A tyrosine, set on a strand among leucines and isoleucines, is the most distinctive residue of the site on our target, V-type ATP synthase subunit F from Bacillota.

Target: MYKIGVMGGRETVMGFKALGLDVFPVDSADEARHTLRRITSGESEYAILYLEENLAAELSHEIDRFKDSPTPAIILIPGRDGTLGLGQSALRSAVERAVGSNIL

Starting binder: PSLEELKEEIKKELVEKLSSPKITVEAIEKRIKILKERLKLLDEAKKYYVEKEEKEGEDASVPIELVEEKKEEVKIALAALEEALKKKKS

The predicted pose of the binder on its target:
């Protein structure tokens, strides 16, 4: 069973709950680290995990552990002004990340 | 440029980058295996949301669209890796 999750501050994630995604509100980097470890322990339930960008800087080592794992695909939520449509550079970057930063 | 033309351009750029001698056949093969498994798991994620929409009546169009977008990104990456692998092995 594979799902999509969103982790971040409450105001960030509650909007995603309304869209049908599982949400993990966290108040600190320590809470985020614990939550990430919990939801990725054992058999993974999440194919995709969206992570608020401000948390990614503090969790870089934890995120790096999943670079060679089929799940979860960890995707950063960009700043508030991100467009709904993808530009050419967004698609290019996403495909390059799928190929793998450790290869390129 | 159309979306399909952009995807082909991205693939060609990646095949060229993957042709670098410092990138080994083993690294490419390992990544292909990971991405093929990821694609299968993304198919299962789509199935989960389609079934949830059907059984529970909740609109799941957004999570389904997100899965399809991620699947497309993985497919382009796989195509580039497989083409680069074929060139290195011949």
């Amino acid at each position: 069973m594979y799902k999509i999750g969103v982790m971040g501050g409450r105001e960030t994630v509650m909007g995603f709950k309304a869209l049908g995604l599982d949400v993990f509100p966290v108040d600190s980097a320590d809470e985020a680290r614990h939550t990430l470890r919990r939801i990725t322990s054992g058999e993974s339930e999440y194919a995709i995990l969206y992570l608020e960008e401000n948390l990614a800087a503090e969790l870089s080592h934890e995120i790096d552990r999943f670079k060679d794992s089929p799940t979860p695909a960890i995707i950063l939520i960009p700043g508030r002004d991100g467009t709904l449509g993808l530009g050419q550079s967004a698609l290019r970057s996403a495909v390059e990340r799928a190929v793998g930063s450790n290869i390129l | 440029p159309s979306l399909e033309e952009l995807k082909e351009e991205i693939k060609k750029e990646l095949v060229e980058k993957l042709s670098s001698p410092k990138i080994t056949v083993e690294a490419i093969e390992k990544r292909i295996k990971i991405l093929k498994e990821r694609l299968k798991l993304l198919d299962e994620a789509k199935k989960y949301y389609v079934e949830k929409e059907e059984k529970e009546g909740e609109d799941a169009s957004v999570p389904i669209e997100l899965v399809e977008e991620k699947k497309e990104e993985v497919k382009i990456a796989l195509a580039a890796l497989e083409e680069a692998l074929k060139k290195k092995k011949s």

Every structure and outcome here is a prediction, with no measured affinity behind it. Mutations always belong to the three-helix, 90-residue binder, and the starting design is the current lead until displaced.

## Step 1

Q: Leu3, on helix 1, grazes target Leu91; Leu66, on helix 3, meets target Ile4, Leu21 and Tyr50. What does p.Leu3Trp + p.Leu66Phe do?

A: Predicted binding is weaker. Trp3 packs against target Leu91 and Phe66 adds target Phe16, but binder Arg31 and Arg38 lose hydrogen bonds to target backbone. The extra bulk may shift the fit.

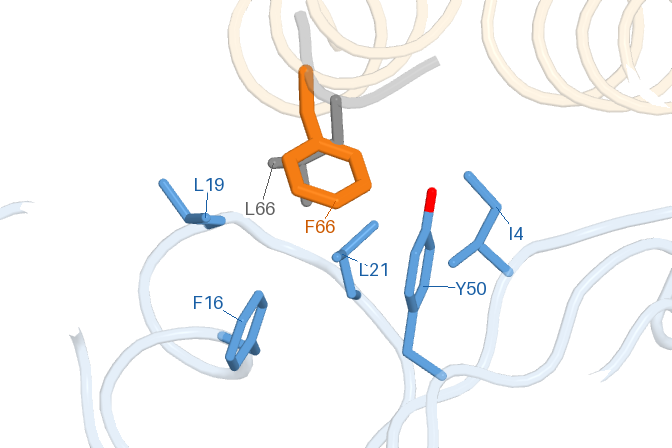
Position 66, with leucine (old) in gray, phenylalanine (new) in orange, and target residues including Ile4, Phe16, Leu21 and Tyr50 in blue. Dashes in these pictures mark polar contacts in a single prediction; the discussion ignores those that don't recur across predictions.

## Step 2

Q: On helix 3, Pro63 touches target Leu21, and Ala77 target Ala98 and Val99. What about p.Pro63Tyr + p.Ala77Met?

A: Predicted binding is much weaker, and no reliable pose emerges. Either larger side chain might crowd the interface.

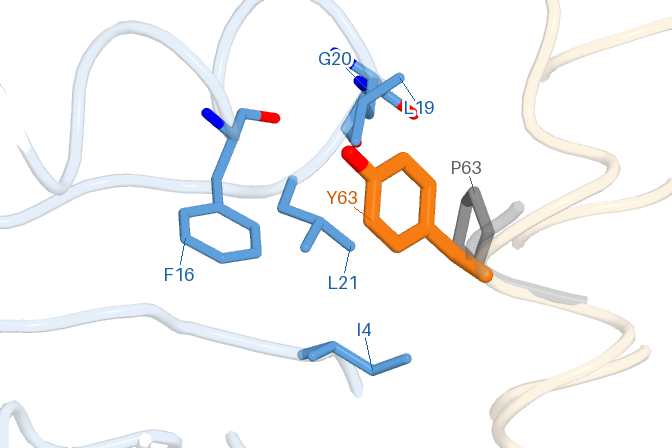
p.Pro63Tyr, laid onto the earlier pose, near target Phe16, Leu19 and Leu21.

## Step 3

Q: Ile10, on helix 1, contacts target Leu91, Arg92 and Val95, while Leu66 lies against target Ile4, Leu21 and Tyr50. How does p.Ile10Met + p.Leu66Phe fare?

A: It is expected to reduce affinity sharply. Phe66 gains no partners, and Met10 and binder Leu14 both lose target Val95, suggesting that helix 1 sits less snugly.

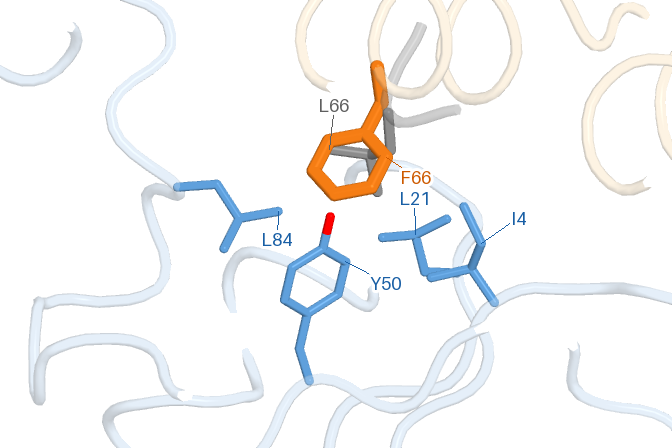
p.Leu66Phe beside target Ile4, Leu21 and Tyr50.

## Step 4

Q: Val62, on helix 3, rests on target Leu19. What follows from p.Val62Ala?

A: Predicted binding weakens. Alanine still reaches that leucine but probably buries less of it.

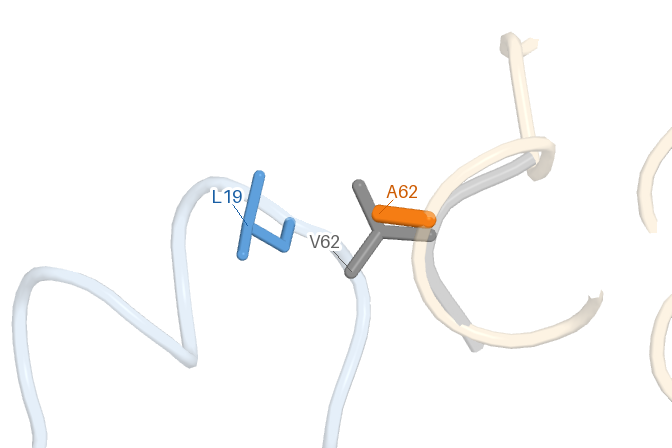
p.Val62Ala beside target Leu19.

## Step 5

Q: Glu13 and Lys30 form salt bridges with target Arg92 and Asp68, respectively; Glu69 brushes target Leu86. What of p.Glu13Leu + p.Lys30Arg + p.Glu69Ser?

A: The set is expected to reduce affinity. Leu13 hardly reaches the arginine, and Arg30 and Ser69 make no lasting contact. Binder Arg31 takes over target Asp68, so the lost charge pair at position 13 is a plausible cost.

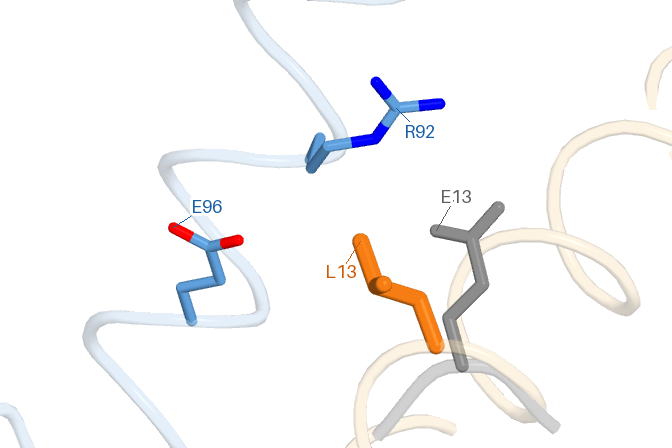
p.Glu13Leu near target Arg92 and Glu96.

## Step 6

Q: Lys52, on helix 2, skims target Gly20. Does p.Lys52Arg matter?

A: Predicted binding is essentially unchanged. Arginine hydrogen-bonds to that glycine's backbone, perhaps merely replacing water.

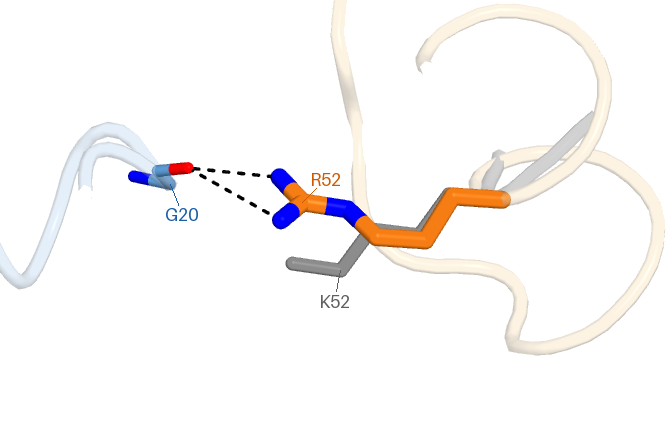
p.Lys52Arg beside target Gly20.

## Step 7

Q: Leu41 touches target Tyr2 and Thr71, Tyr48 target Met1 and Lys3, and Lys70 target Ile48 and Ile75. What does p.Leu41His + p.Tyr48Trp + p.Lys70Leu bring?

A: Little change in affinity is expected. Each replacement keeps those partners, which may explain the tie, although His41 adds a hydrogen bond to target Tyr2.

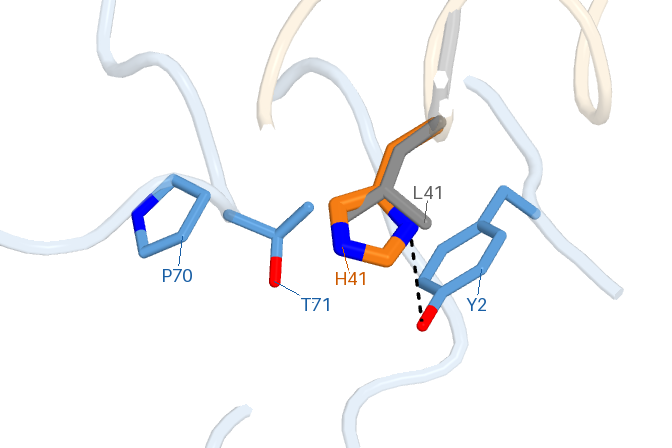
p.Leu41His among target Tyr2, Pro70 and Thr71.

## Step 8

Q: Glu13 pairs with target Arg92, Leu18 covers target Val99 and Leu104, and Ile23, in a loop, meets target Ile103. What about p.Glu13Gln + p.Leu18Ala + p.Ile23Leu?

A: Predicted binding is weaker. Leu23 keeps its partner, but Gln13 trades the salt bridge for a hydrogen bond and Ala18 only grazes target Ile103. Lost charge and lost hydrophobic cover may both count.

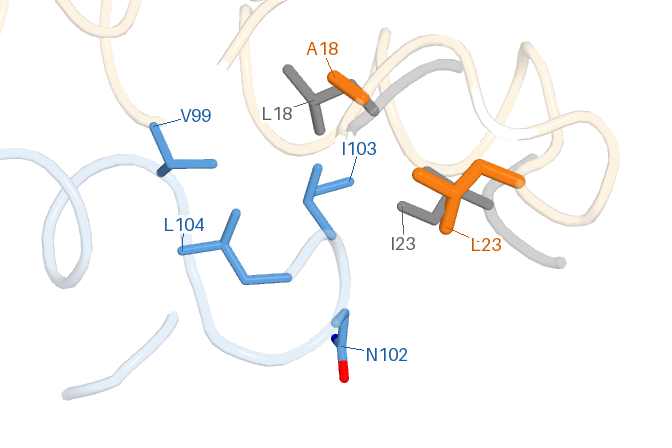
p.Leu18Ala and p.Ile23Leu near target Val99, Ile103 and Leu104.

## Step 9

Q: Ile76, on helix 3, lies against target Val95. What happens with p.Ile76Gly?

A: This mutation alone is expected to reduce affinity greatly. Glycine scarcely reaches the valine, probably leaving a cavity and loosening the helix.

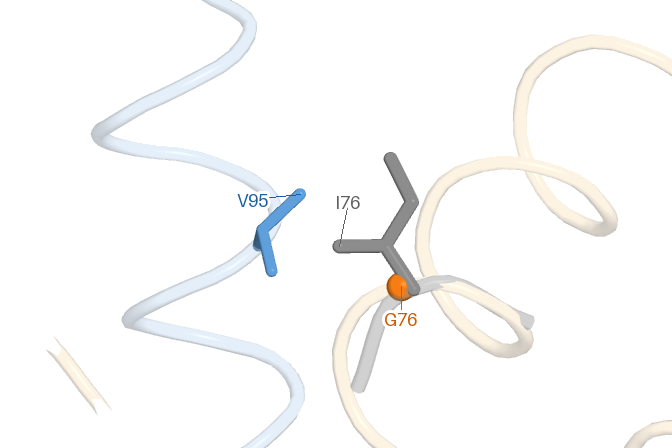
p.Ile76Gly opposite target Val95.

## Step 10

Q: Leu3 brushes target Leu91, and Leu41 touches target Tyr2 and Thr71. Arg31, on helix 2, hydrogen-bonds to the backbone of target Lys67, Ala98 and Val99. How does p.Leu3Ala + p.Arg31Gly + p.Leu41Asp do?

A: Predicted binding is far weaker, with no trustworthy pose. Removing the arginine's network is a likely cause, though the other mutations may contribute.

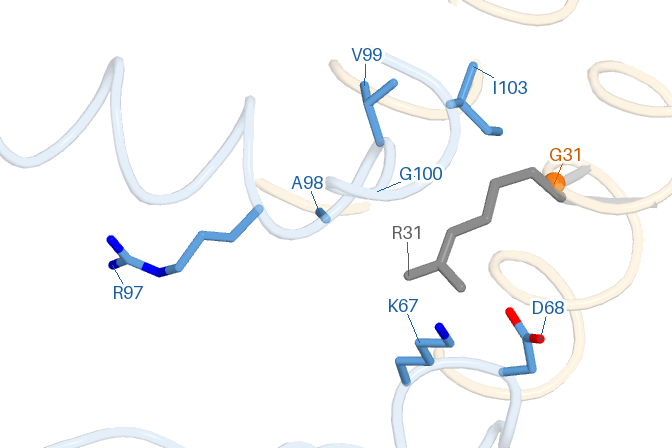
p.Arg31Gly, laid onto the earlier pose, near target Lys67, Ala98 and Val99.

## Step 11

Q: Pro1 grazes target Gln88. On helix 2, Arg38 hydrogen-bonds to the backbone of target Ser69 and Pro70, while Tyr49 touches target Lys3 and bonds to the backbone of target Ile4. What of p.Pro1Thr + p.Arg38Asn + p.Tyr49Trp?

A: Predicted binding is stronger, and this becomes the current lead. Thr1 makes no steady contact, and Asn38 keeps the bond to target Pro70. Trp49 packs against target Leu19 and Leu21 and hydrogen-bonds to target Tyr50. That hydrophobic seat may help, though its share is not isolated.

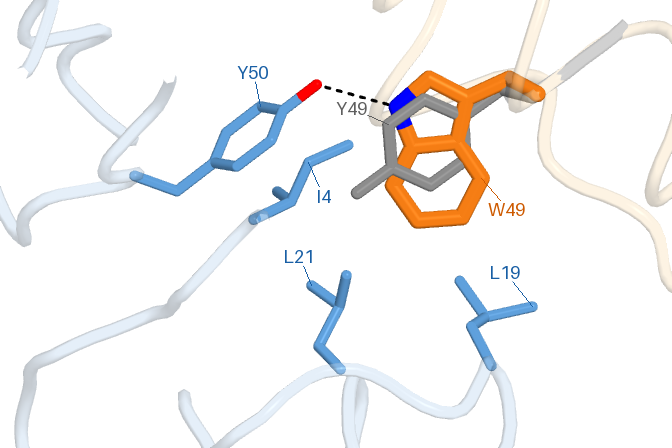
p.Tyr49Trp, with the old binder laid onto the new pose, near target Ile4, Leu19, Leu21 and Tyr50.

## Step 12

Q: Trp49 now sits against target Leu19 and Leu21, hydrogen-bonded to target Tyr50. What does p.Trp49Phe do?

A: It is expected to enhance affinity and joins the current lead. Phenylalanine gives up the hydrogen bond but packs against target Ile4, Leu19, Leu21 and Tyr50. A compact, nonpolar ring apparently suits this pocket.

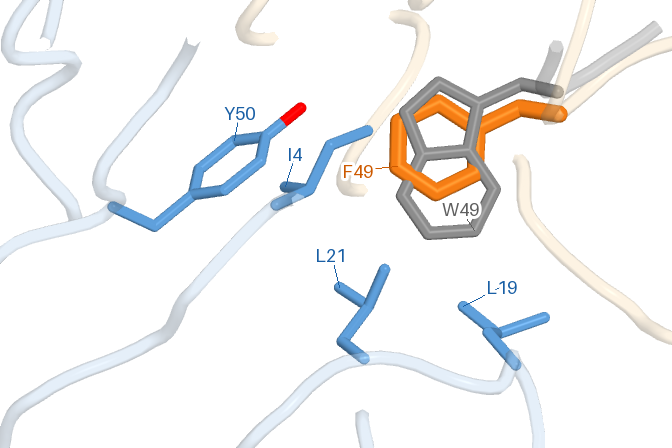
p.Trp49Phe among target Ile4, Leu19, Leu21 and Tyr50.

## Step 13

Q: Leu18 touches target Leu104, and Lys52 target Leu19. How about p.Leu18Val + p.Lys52Arg?

A: Predicted binding stays about level. Val18 switches to target Ile103, probably an even trade. Arg52 bonds to the backbone of target Ala18 and Leu19, again without evident benefit.

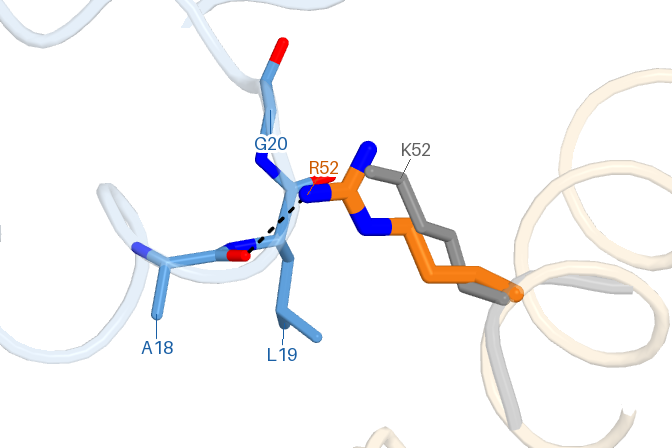
p.Lys52Arg beside target Ala18, Leu19 and Gly20.

## Step 14

Q: Ile10 contacts target Leu91, Arg92 and Val95. What comes of p.Ile10Leu?

A: Expected affinity is much the same. Leucine loses target Leu91 but, unlike the earlier methionine, keeps target Val95, which may matter more.

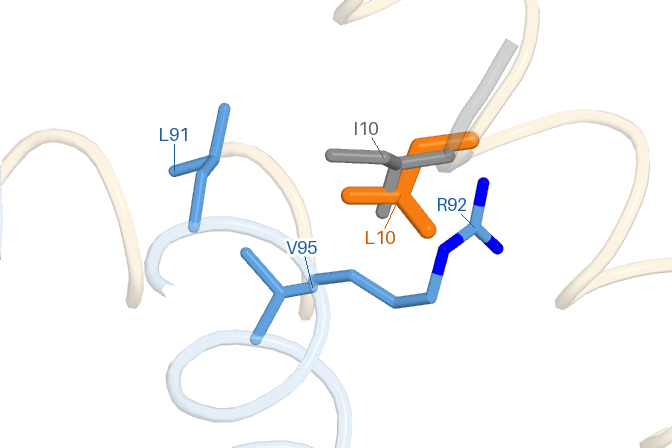
p.Ile10Leu facing target Leu91, Arg92 and Val95.

## Step 15

Q: Lys70, on helix 3, now hydrogen-bonds to the backbone of target Ile74 and touches target Ile75. What about p.Lys70Ile?

A: Predicted binding is much weaker. The packing survives, but the hydrogen bond goes and binder Phe49 loses target Tyr50. Leucine was tolerated in step 7, when lysine lacked that bond, so the lost bond or isoleucine's awkward branching may be responsible.

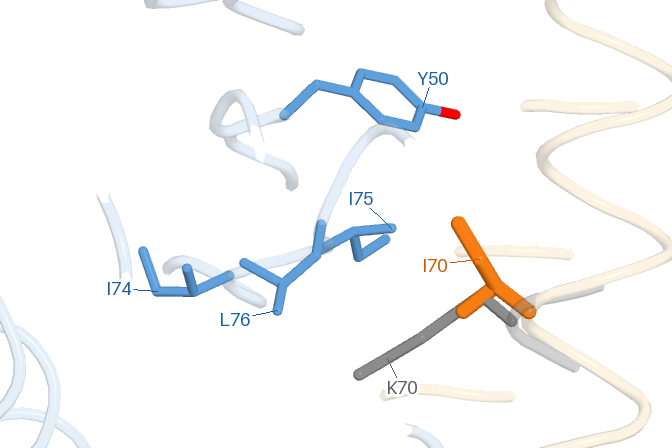
p.Lys70Ile near target Tyr50, Ile74 and Ile75.

## Step 16

Q: On helix 2, Ala27 skims target Ile103, Leu35 meets target Ala98, and Phe49 fills the pocket by target Tyr50. What follows from p.Ala27Ile + p.Leu35Phe + p.Phe49Tyr?

A: A steep fall in affinity is expected, and the pose is uncertain. Tyr49 was compatible with the starting complex, so crowding at position 27 or 35 is a plausible cause.

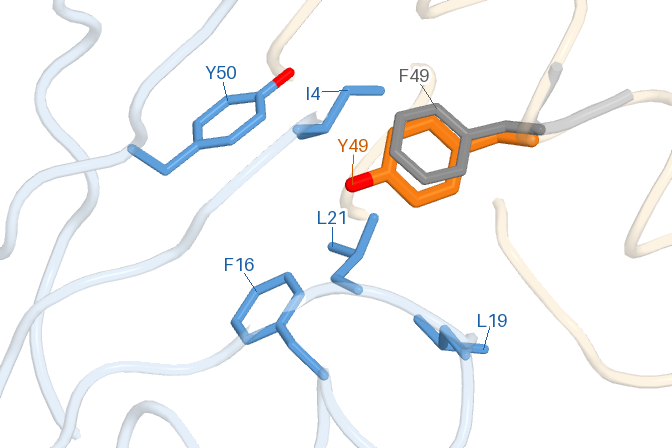
p.Phe49Tyr near target Ile4, Leu19, Leu21 and Tyr50.

## Step 17

Q: Glu44 brushes target Met1, Phe49 occupies its pocket, and Lys52 touches target Leu19. How does p.Glu44Gln + p.Phe49Ser + p.Lys52Phe fare?

A: Predicted binding is far weaker. Gln44 and Ser49 make no stable contact. Phe52 packs against target Ala18 and Leu19, but probably cannot compensate for the emptied pocket.

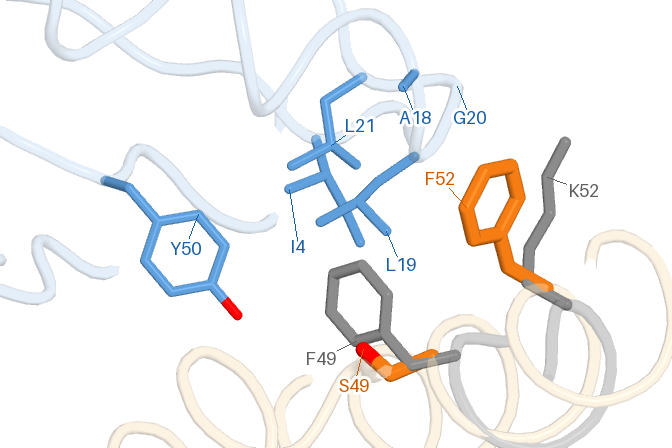
p.Phe49Ser and p.Lys52Phe around target Ala18, Leu19, Leu21 and Tyr50.

## Step 18

Q: Leu18 touches target Leu104, and Asn38 bonds to the backbone of target Pro70. What does p.Leu18Ile + p.Asn38Gln bring?

A: The pair is expected to enhance affinity and enters the current lead. Ile18 covers target Val99 and Ile103, while Gln38 keeps the bond and adds packing on target Pro70 and Ala73. Either closer fit could explain the gain.

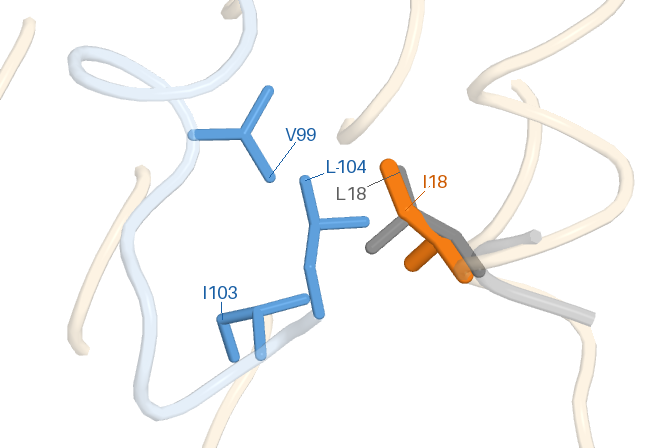
p.Leu18Ile beside target Val99, Ile103 and Leu104.

## Step 19

Q: Leu66 now contacts target Tyr50 and Ile77, and Ala77 target Ala98 and Val99. What of p.Leu66Glu + p.Ala77Trp?

A: Predicted binding weakens. Glu66 loses the tyrosine, Trp77 swaps target Val99 for Ile103, and binder Lys17 loses its salt bridge to target Glu96. Charge on a hydrophobic patch and bulk in a tight spot may both hurt.

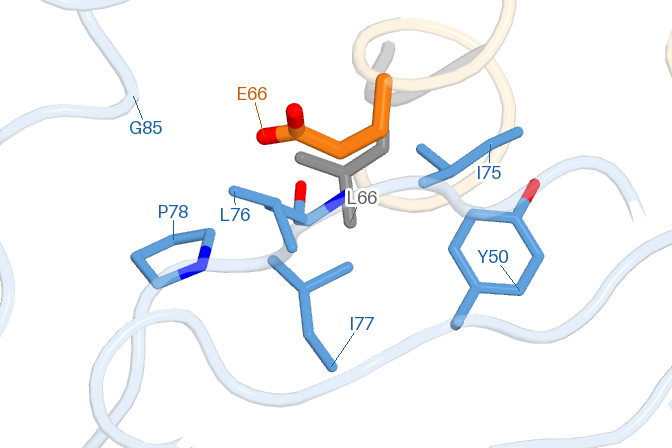
p.Leu66Glu near target Tyr50, Ile75 and Ile77.

## What the target wants

The best design comes from step 18 and carries p.Pro1Thr + p.Leu18Ile + p.Arg38Gln + p.Tyr49Phe relative to the start. Its predicted binding is much stronger than the starting design's, and its interface is modelled with confidence.

Final binder: TSLEELKEEIKKELVEKISSPKITVEAIEKRIKILKEQLKLLDEAKKYFVEKEEKEGEDASVPIELVEEKKEEVKIALAALEEALKKKKS

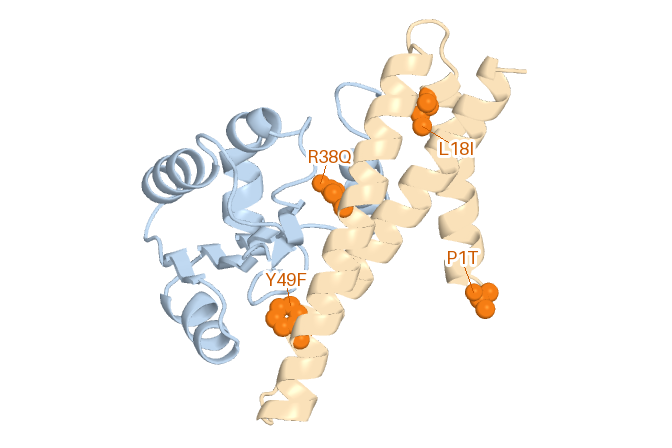
The final complex, with the target pale blue, the binder pale orange and side chains that differ from the start as orange spheres.

The predictions favor phenylalanine at binder position 49, in the pocket formed by target Ile4, Leu19, Leu21 and Tyr50, with Val62 and Leu66 retained. Along the target stretch from Leu91 to Leu104, they favor branched hydrophobic side chains at binder positions 10, 18 and 76. Ile76 has the clearest support, whereas Ile18 is favored only together with Gln38.

They also favor polar groups with specific partners: binder Lys70, Arg31 and Gln38 reaching target backbone, and binder Glu13 pairing with target Arg92. Extra hydrogen bonds from binder position 52 bring no predicted gain.

Avoid shrinking binder position 62 or 76, or placing isoleucine at 70. Judging only from combined mutations, also be wary of serine at 49, glycine at 31, lost charge at 13, an aromatic or acidic residue at 66, and added bulk at 27, 35, 63 or 77.